# Fitting an antibody to a helical patch on a Pseudomonas peptidase

The surface this antibody covers consists of two helical stretches and the loop between them, with exposed hydrophobic side chains lying among polar and charged ones. It belongs to a Pseudomonas peptidase, and the sequence shown may be a single domain of that protein.

Target: MALNKSTQELKKHLKGTATNLETTADEILKLASQMKEVDVTAVLQMVNRLYSDADQLKAYADEVRAKRIVRAKLP

Starting antibody Fv: VH: QVELVQSGAEVKKPGESLKISCKGSGYTSRLNFIGWVRQAPGKGLEWMGEIAFIMSRTEYSPSFQGQVTISADKSISTAYLQWSSLKASDTAMYYCARLDVQLAAFVYWGQGTLVTVSS VL: DIALTQPASVSGSPGQSITISCTGTSSDIGLVKYLSWYQQHPGKAPKLMIYEGTKRPSGVSNRFSGSKSGNTASLTISGLQAEDEADYYCSSLLSLFPRSVFGGGTKLTVL

Computed backbone of the complex, before any changes:
């Protein structure tokens, strides 16, 4: 393995959390598109935050893959 | 850096079709909304409609519903505005603009495409 | 039935402050939450000057300020300069799906 187990788990969690944020944003957009009286601009601003945070977590996961972020090995 | 580049000026006759383009680059957000704005000579700005690339959804001003078609090609980040049959009253400057969702405003504008329709 | 009404023209002398009004109908008072102001010089694309009624984007002079009260938004330009001579538009993003409406525009003349 190129990464220790703890560091691999960190990478998986970052990617998993990013996917959860993206899925949540997608569902919010779907629900908003079905509503008659919703502030769509406010929804898009919230969704933009979720996508931005997901992109940042993916960037951190890339840094973990590149060994610029590591977790210490446990004895 | 966000940039919108529109296709060149057009001189057309009534009854002809036309499709003009707006190519975007430098986006940092996956939310991409391109609006089209008309400005007749000596007149004000009129919002014609918009397209949301991520949802493949188009919205039209009531004044322009059925008069134009707004479309996009996501693969080349390009939005289009088209007429099936131009009228002399379609003579105007046409701008595309990108909505910055965070500011809730049109921050980025194309240079404009002048369309002249005359016999 | 959403409309934004602006005066057709305003004028001022260099160094003065001027205010341009933008009034919506009662049905769109809540929609001024996303009101913006644009400056347009002849032959040029519009430039965003104010967003969300009162906020100034990076690179816009602090001589430009926005305010709102009730169904009226205002753009105030202090220390008026010759280059401020332009057309000014208010605009609002509407609910349901981001749609926009523009006011009729105000021509600012610097005498």
């Amino acid at each position: 393995m190129a990464l220790n187990k703890s560091t691999q788990e960190l990478k998986k969690h970052l990617k998993g959390t990013a996917t959860n944020l993206e899925t949540t944003a997608d569902e919010i957009l779907k629900l908003a598109s079905q509503m008659k009286e919703v502030d769509v601009t406010a929804v898009l601003q919230m969704v933009n935050r979720l996508y931005s945070d997901a992109d940042q977590l993916k960037a951190y996961a890339d840094e973990v893959r590149a060994k610029r972020i590591v977790r210490a090995k446990l004895p | 850096q966000v940039e919108l580049v529109q296709s060149g000026a057009e001189v057309k006759k009534p009854g002809e079709s036309l499709k003009i383009s707006c190519k975007g680059s430098g986006y940092t957000s996956r939310l991409n909304f391109i609006g089209w704005v008309r400005q007749a000579p000596g007149k004000g700005l009129e919002w014609m409609g918009e397209i949301a690339f991520i949802m493949s959804r188009t919205e039209y001003s009531p004044s322009f519903q059925g008069q134009v078609t707004i479309s996009a090609d996501k693969s080349i980040s390009t939005a289009y505005l088209q007429w099936s049959s131009l009228k002399a009253s379609d003579t105007a400057m046409y701008y595309c603009a990108r909505l910055d969702v965070q500011l809730a405003a049109f921050v980025y504008w194309g240079q404009g495409t002048l369309v002249t329709v005359s016999s | 039935d959403i409309a934004l009404t602006q005066p057709a023209s305003v004028s001022g002398s260099p160094g003065q402050s001027i205010t341009i009004s933008c009034t919506g109908t009662s049905s769109d008072i809540g929609l001024v939450k996303y009101l913006s102001w644009y400056q347009q010089h002849p032959g040029k694309a519009p430039k965003l000057m104010i967003y969300e009624g009162t906020k100034r984007p990076s690179g816009v002079s602090n001589r430009f300020s926005g305010s709102k009260s009730g169904n009226t938004a205002s753009l105030t330009i202090s220390g008026l300069q010759a280059e401020d001579e332009a057309d000014y538009y208010c605009s609002s993003l509407l609910s349901l799906f981001p749609r926009s409406v523009f006011g009729g525009g105000t021509k600012l003349t610097v005498l």

All structures and binding outcomes here come from computation, not from laboratory measurement. Numbering is sequential along each chain. Antibody residues are labelled VH or VL, and unlabelled residues belong to the target. Each design is made from, and compared with, the best so far, called the incumbent.

## 1. VL Pro98Phe

VL Pro98, in CDR-L3, rests against the target's Val40 and Leu44. With phenylalanine here, predicted affinity decreases. The new ring keeps Leu44 but loses Val40, suggesting that compact proline fits the space, or shapes the loop, better.

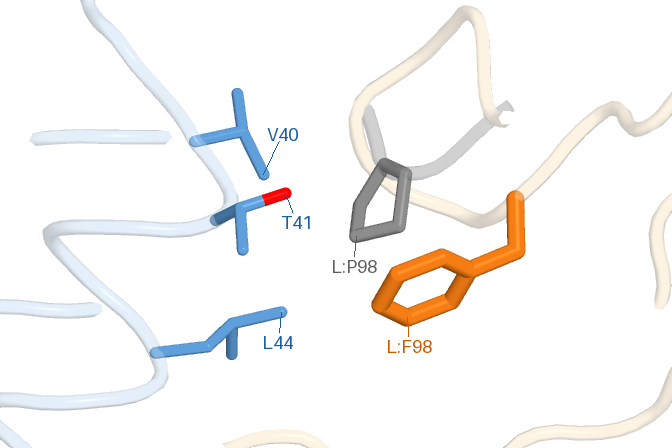
VL Pro98Phe near Val40, Thr41 and Leu44, with the old side chain gray, the new one orange and target residues blue. The close-ups each come from a single predicted structure, whose polar contacts are dashed; the text counts only contacts that most of the models share.

## 2. VH Arg30Pro

In CDR-H1, VH Arg30 forms salt bridges with Glu22 and Asp55 and lies against Tyr51, close to the like charge of Lys58. Predicted binding is weaker with proline. The variant cannot be placed reliably, so its contacts are unknown, but proline cannot form salt bridges and may also distort the loop.

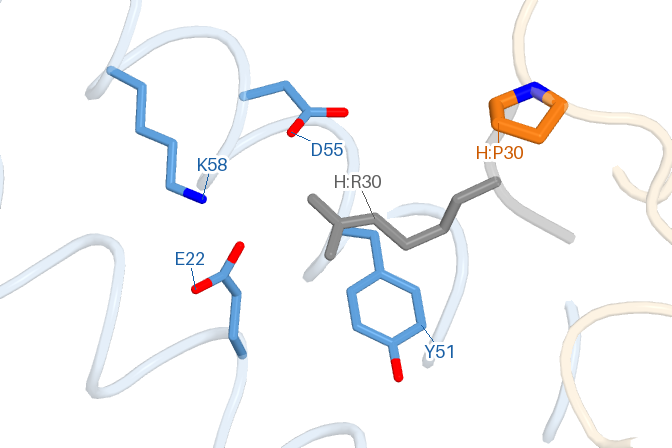
VH Arg30Pro, laid onto the earlier design's pose, near Glu22, Tyr51, Asp55 and Lys58.

## 3. VH Met55Leu and VL Phe97Trp

VH Met55 in CDR-H2 only grazes Leu29, as VL Phe97 in CDR-L3 does Val40. The double substitution is predicted to bind better and becomes the incumbent. VH Leu55 now packs against Leu29, while VL Trp97 covers Ser33 and Val40. Both probably bury more surface, though their contributions cannot be separated.

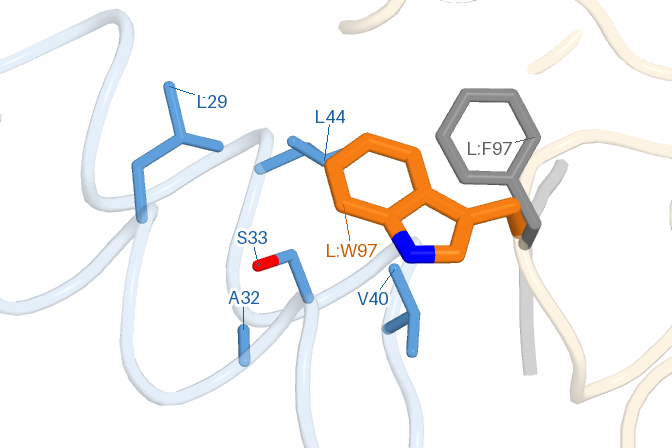
VL Phe97Trp among Leu29, Ala32, Ser33, Val40 and Leu44.

## 4. VH Gln102Glu

VH Gln102, in CDR-H3, leans on Gln45 and shares hydrogen bonds with it that involve each residue's backbone. The substitution is predicted to be roughly neutral and is not kept. Glutamate retains the bond from its own backbone and trades the other Gln45 contacts for a hydrogen bond to Asn48, apparently an even exchange.

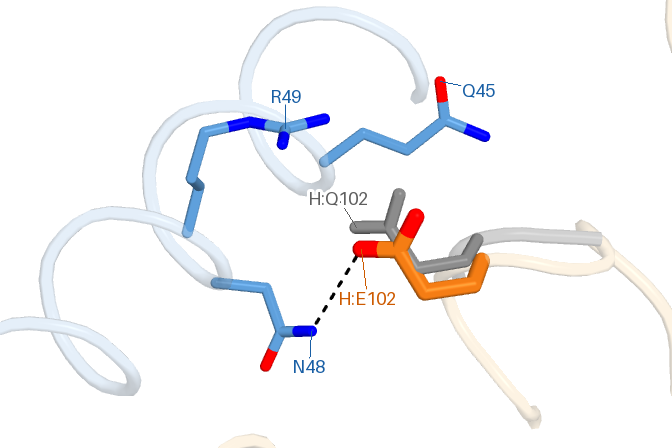
VH Gln102Glu beside Gln45, Asn48 and Arg49.

## 5. VH Phe33Tyr and VH Leu55Val

VH Phe33 in CDR-H1 sits on Leu44, and VH Leu55 on Leu29. The calculation disfavors this pair. Tyrosine still meets Leu44, but valine hardly reaches Leu29, and VH Gln102 loses its packing against Gln45. The shorter valine may be responsible, although a hydroxyl near hydrophobic surface could also cost something.

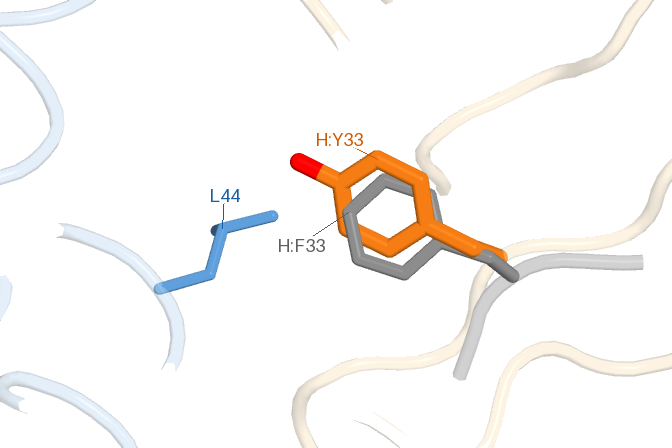
VH Phe33Tyr next to Leu44.

## 6. VH Arg57His and VL Tyr34Arg

VH Arg57 in CDR-H2 hydrogen-bonds to the backbone of Ser33. VL Tyr34 in CDR-L1 hydrogen-bonds to Asp39 and lies against both Asp39 and Thr41. Predicted affinity decreases when the two are replaced. Histidine finds no lasting contact, arginine merely brushes Thr41, and VH Leu55 loses its packing on Leu29. The new positive charge makes no salt bridge with Asp39, perhaps for lack of suitable geometry.

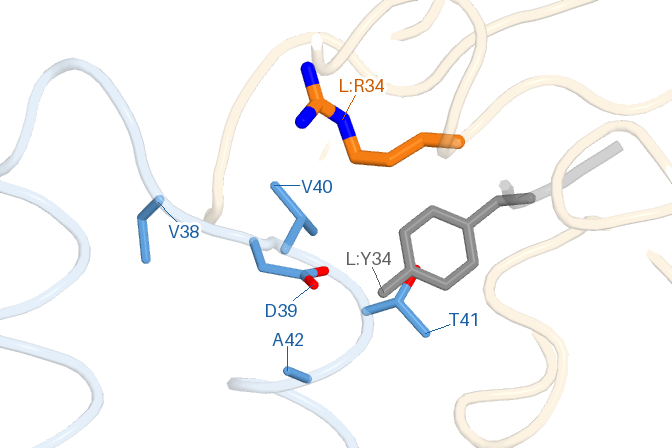
VL Tyr34Arg beside the target's Val38 to Ala42 segment.

## 7. VH Arg57Gly

This design removes the VH Arg57 side chain, which bonds to the Ser33 backbone. Predicted binding is about unchanged, and the incumbent stays. Glycine makes no persistent contact, so that hydrogen bond seems to be worth little. By inference, VL Tyr34Arg is the likelier culprit in design 6.

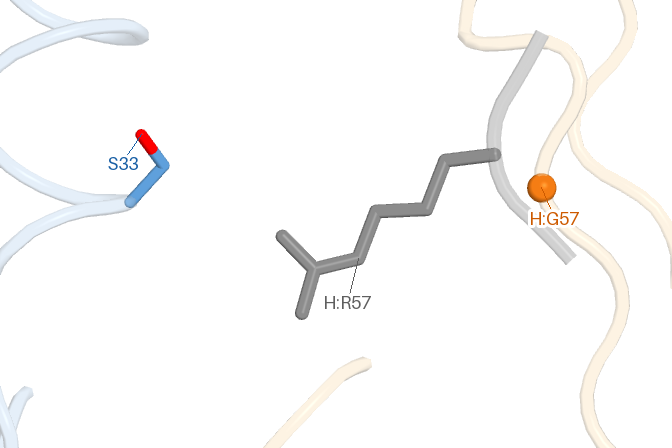
VH Arg57Gly near Ser33.

## 8. VH Ala104Thr and VL Trp97Tyr

VH Ala104 in CDR-H3 lightly touches Thr41 and Gln45, while VL Trp97 lies across Ser33 and Val40. This design is predicted to bind far worse. It yields no trustworthy pose, so contacts cannot explain the drop. Branched threonine might crowd the interface, or tyrosine might cover the tryptophan's site poorly.

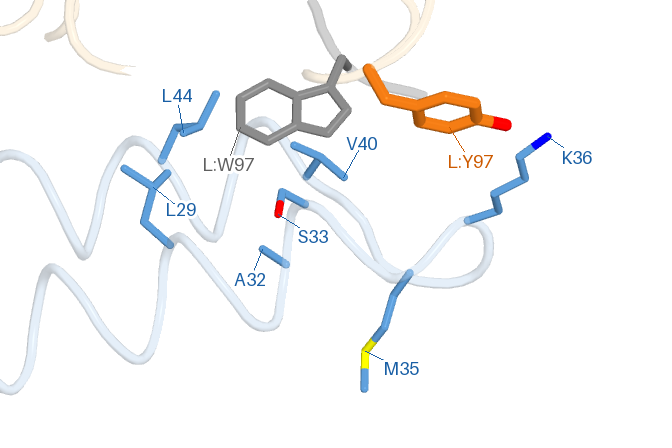
VL Trp97Tyr, laid onto the earlier design's pose, near Ala32, Ser33, Val40 and Leu44.

## 9. VL Leu96Trp and VL Trp97Thr

These CDR-L3 neighbours have different partners: VL Leu96 rests on Lys36, and VL Trp97 on Ser33 and Val40. The combination is predicted to be deleterious. The relocated tryptophan only skims Val38 and Val40, threonine holds no stable contact, and VL Pro98 loses Leu44. A large ring seems useful only where the loop points it at the target.

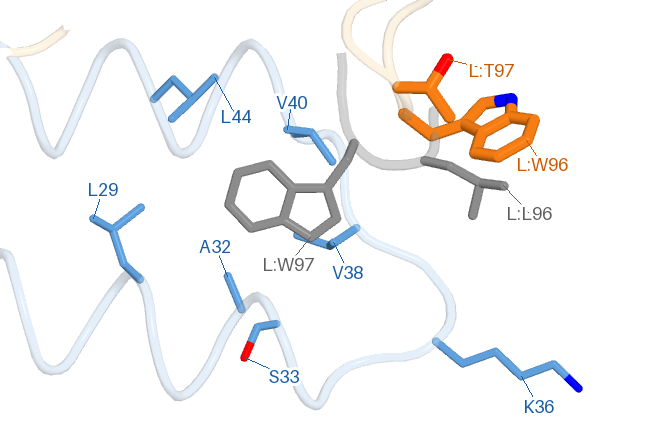
VL Leu96Trp and VL Trp97Thr near Ser33, Lys36, Val38, Val40 and Leu44.

## 10. VL Tyr34Phe

VL Tyr34 contacts Asp39 and Thr41, and this substitution removes only its hydroxyl. Predicted binding weakens. The ring stays on Thr41 but loses both the hydrogen bond and the packing with Asp39, while VL Trp97 slips off Ser33. The hydroxyl probably helps anchor the light chain to the target's loop, which agrees with design 6.

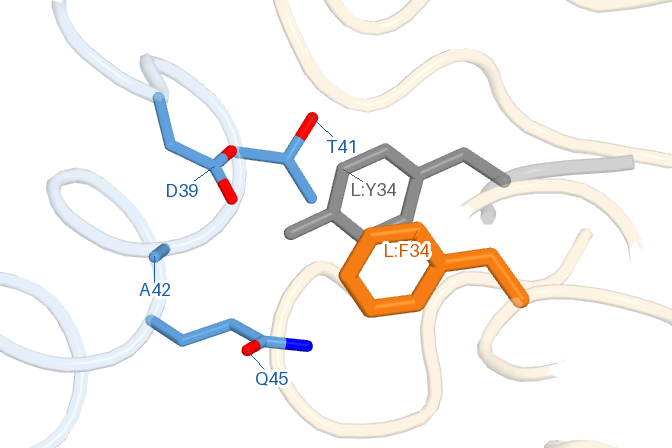
VL Tyr34Phe with Asp39, Thr41, Ala42 and Gln45.

## 11. VH Gln102Glu and VL Ser95Gly

VH Gln102 engages Gln45, and VL Ser95 in CDR-L3 makes glancing contact with Val38 and Val40. Together, the substitutions lower predicted affinity. Glutamate bonds to Gln45 and Asn48 as in design 4, and glycine has no consistent contact. Since glutamate alone is about neutral, suspicion falls on the glycine, which may loosen the loop, or on the combination.

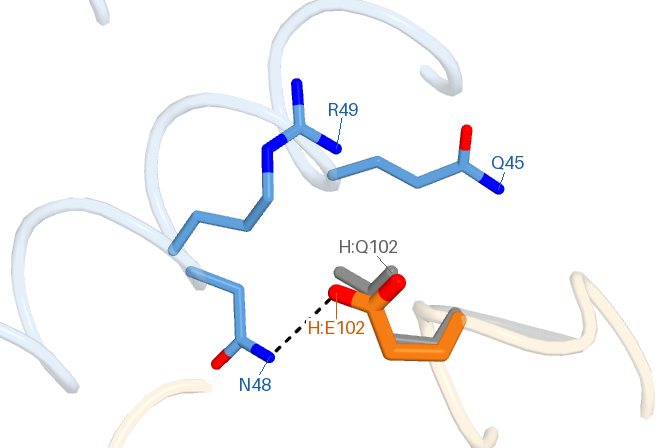
VH Gln102Glu with Gln45, Asn48 and Arg49.

## 12. VH Ser29Arg and VH Phe33Met

Within CDR-H1, VH Ser29 hydrogen-bonds to Asn48 and VH Phe33 presses on Leu44. The variant is predicted to bind worse. Arginine bonds to Ser52 instead, and methionine keeps Leu44. Elsewhere, VH Val101 shifts its packing from Gln45 to Asn48, and VL Trp97 loses Ser33 and Val40. The antibody may be sitting differently, though neither substitution can be singled out.

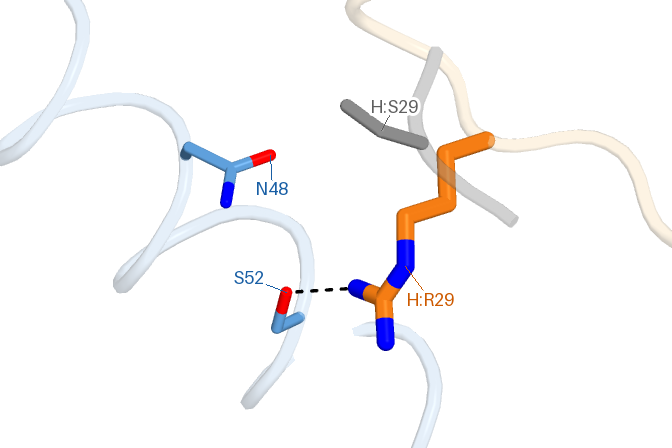
VH Ser29Arg near Asn48 and Ser52.

## 13. VH Leu31Asp

VH Leu31, also in CDR-H1, nestles among Val47, Asn48 and Tyr51. With aspartate, predicted affinity decreases sharply. No dependable pose emerges, but a likely cause is that a carboxylate would have to shed its water to occupy this largely hydrophobic spot.

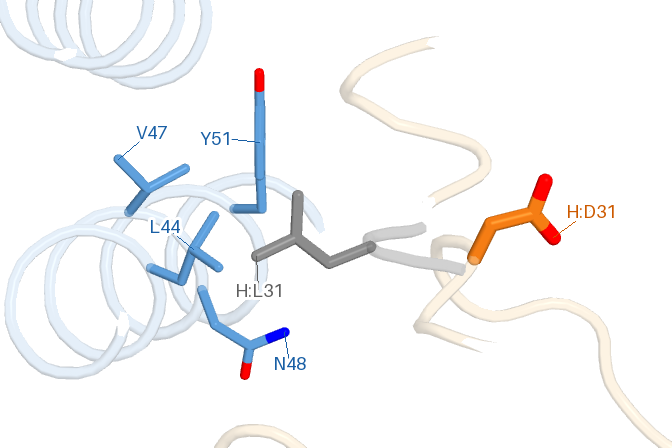
VH Leu31Asp among Leu44, Val47, Asn48 and Tyr51.

## 14. VH Ala52Phe

VH Ala52, in CDR-H2, has no sustained contact with the target. Phenylalanine is favored by the calculation and joins the substitutions from design 3 in a new incumbent. Its ring reaches Leu29, plausibly filling space that a methyl group leaves empty.

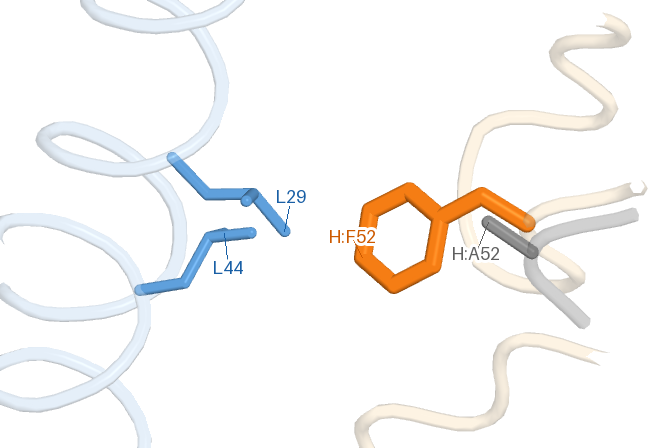
VH Ala52Phe near Leu29 and Leu44.

## 15. VH Val101Ile and VL Leu96Gly

VH Val101 in CDR-H3 packs against Leu44 and Gln45, with its backbone hydrogen-bonded to Gln45. VL Leu96 lies on Lys36. Predicted affinity increases, and both substitutions are kept.

Isoleucine retains Leu44 and the backbone bond, and packs against Asn48 in place of Gln45. Glycine gives up Lys36 for a backbone-to-backbone hydrogen bond with Val38. Nearby, VL Trp97 gains Ala32 and Leu44, while VL Ser95 loses a backbone bond to Val40 and VL Pro98 loses its Val40 packing. CDR-L3 appears to resettle, but the gain could come from either substitution or both.

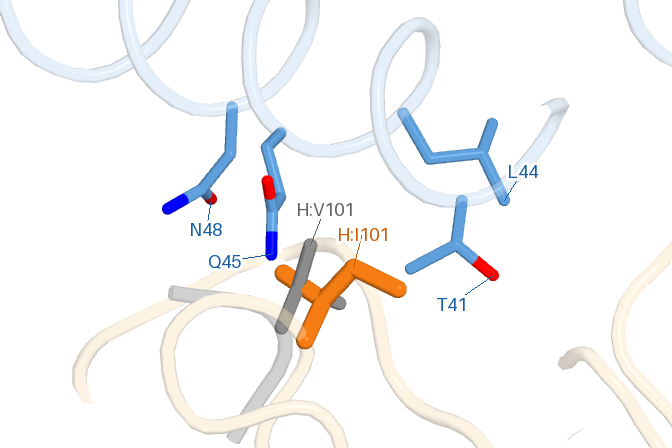
VH Val101Ile beside Thr41, Leu44, Gln45 and Asn48.

## What this target wants from a binder

Design 15 is the best overall and is predicted to bind far better than the start, with a confidently modelled interface. It carries VH Ala52Phe, VH Met55Leu, VH Val101Ile, VL Leu96Gly and VL Phe97Trp.

Final design: VH: QVELVQSGAEVKKPGESLKISCKGSGYTSRLNFIGWVRQAPGKGLEWMGEIFFILSRTEYSPSFQGQVTISADKSISTAYLQWSSLKASDTAMYYCARLDIQLAAFVYWGQGTLVTVSS VL: DIALTQPASVSGSPGQSITISCTGTSSDIGLVKYLSWYQQHPGKAPKLMIYEGTKRPSGVSNRFSGSKSGNTASLTISGLQAEDEADYYCSSLLSGWPRSVFGGGTKLTVL

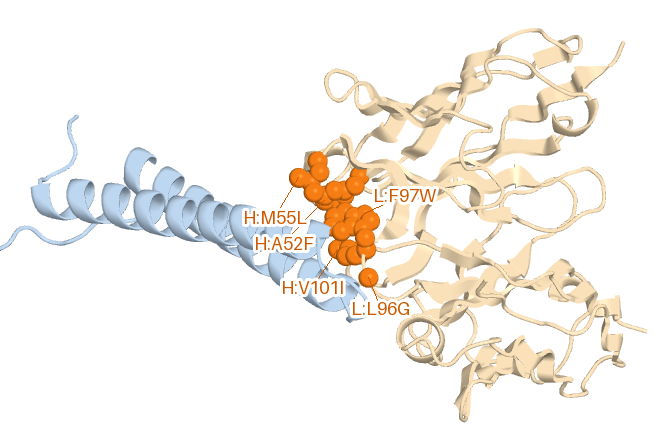
The final complex, with the target pale blue, the antibody pale orange and side chains that differ from the start as orange spheres.

The predictions favor close hydrophobic cover on both helices. Leu29 takes an aromatic ring and aliphatic side chains from VH Phe52, VH Ile54 and VH Leu55. Leu44 is surrounded by VH Leu31, VH Phe33, VH Ile101, VL Pro98 and VL Trp97, whose broad ring also spans Ala32, Ser33 and Val40.

Around that core, they favor specific polar partners: VH Arg30 for Glu22 and Asp55, and the hydroxyl of VL Tyr34 for Asp39. VH Arg57 appears dispensable, and VH position 102 accepts glutamine or glutamate. Glycine features in a favored pair at VL position 96 but in a disfavored one at VL position 95.

The calculations argue against aspartate at VH position 31, proline at VH position 30, and phenylalanine at VL positions 34 and 98. Replacing VL Trp97 or shortening VH Leu55 also looks unfavorable, though that evidence comes only from paired substitutions.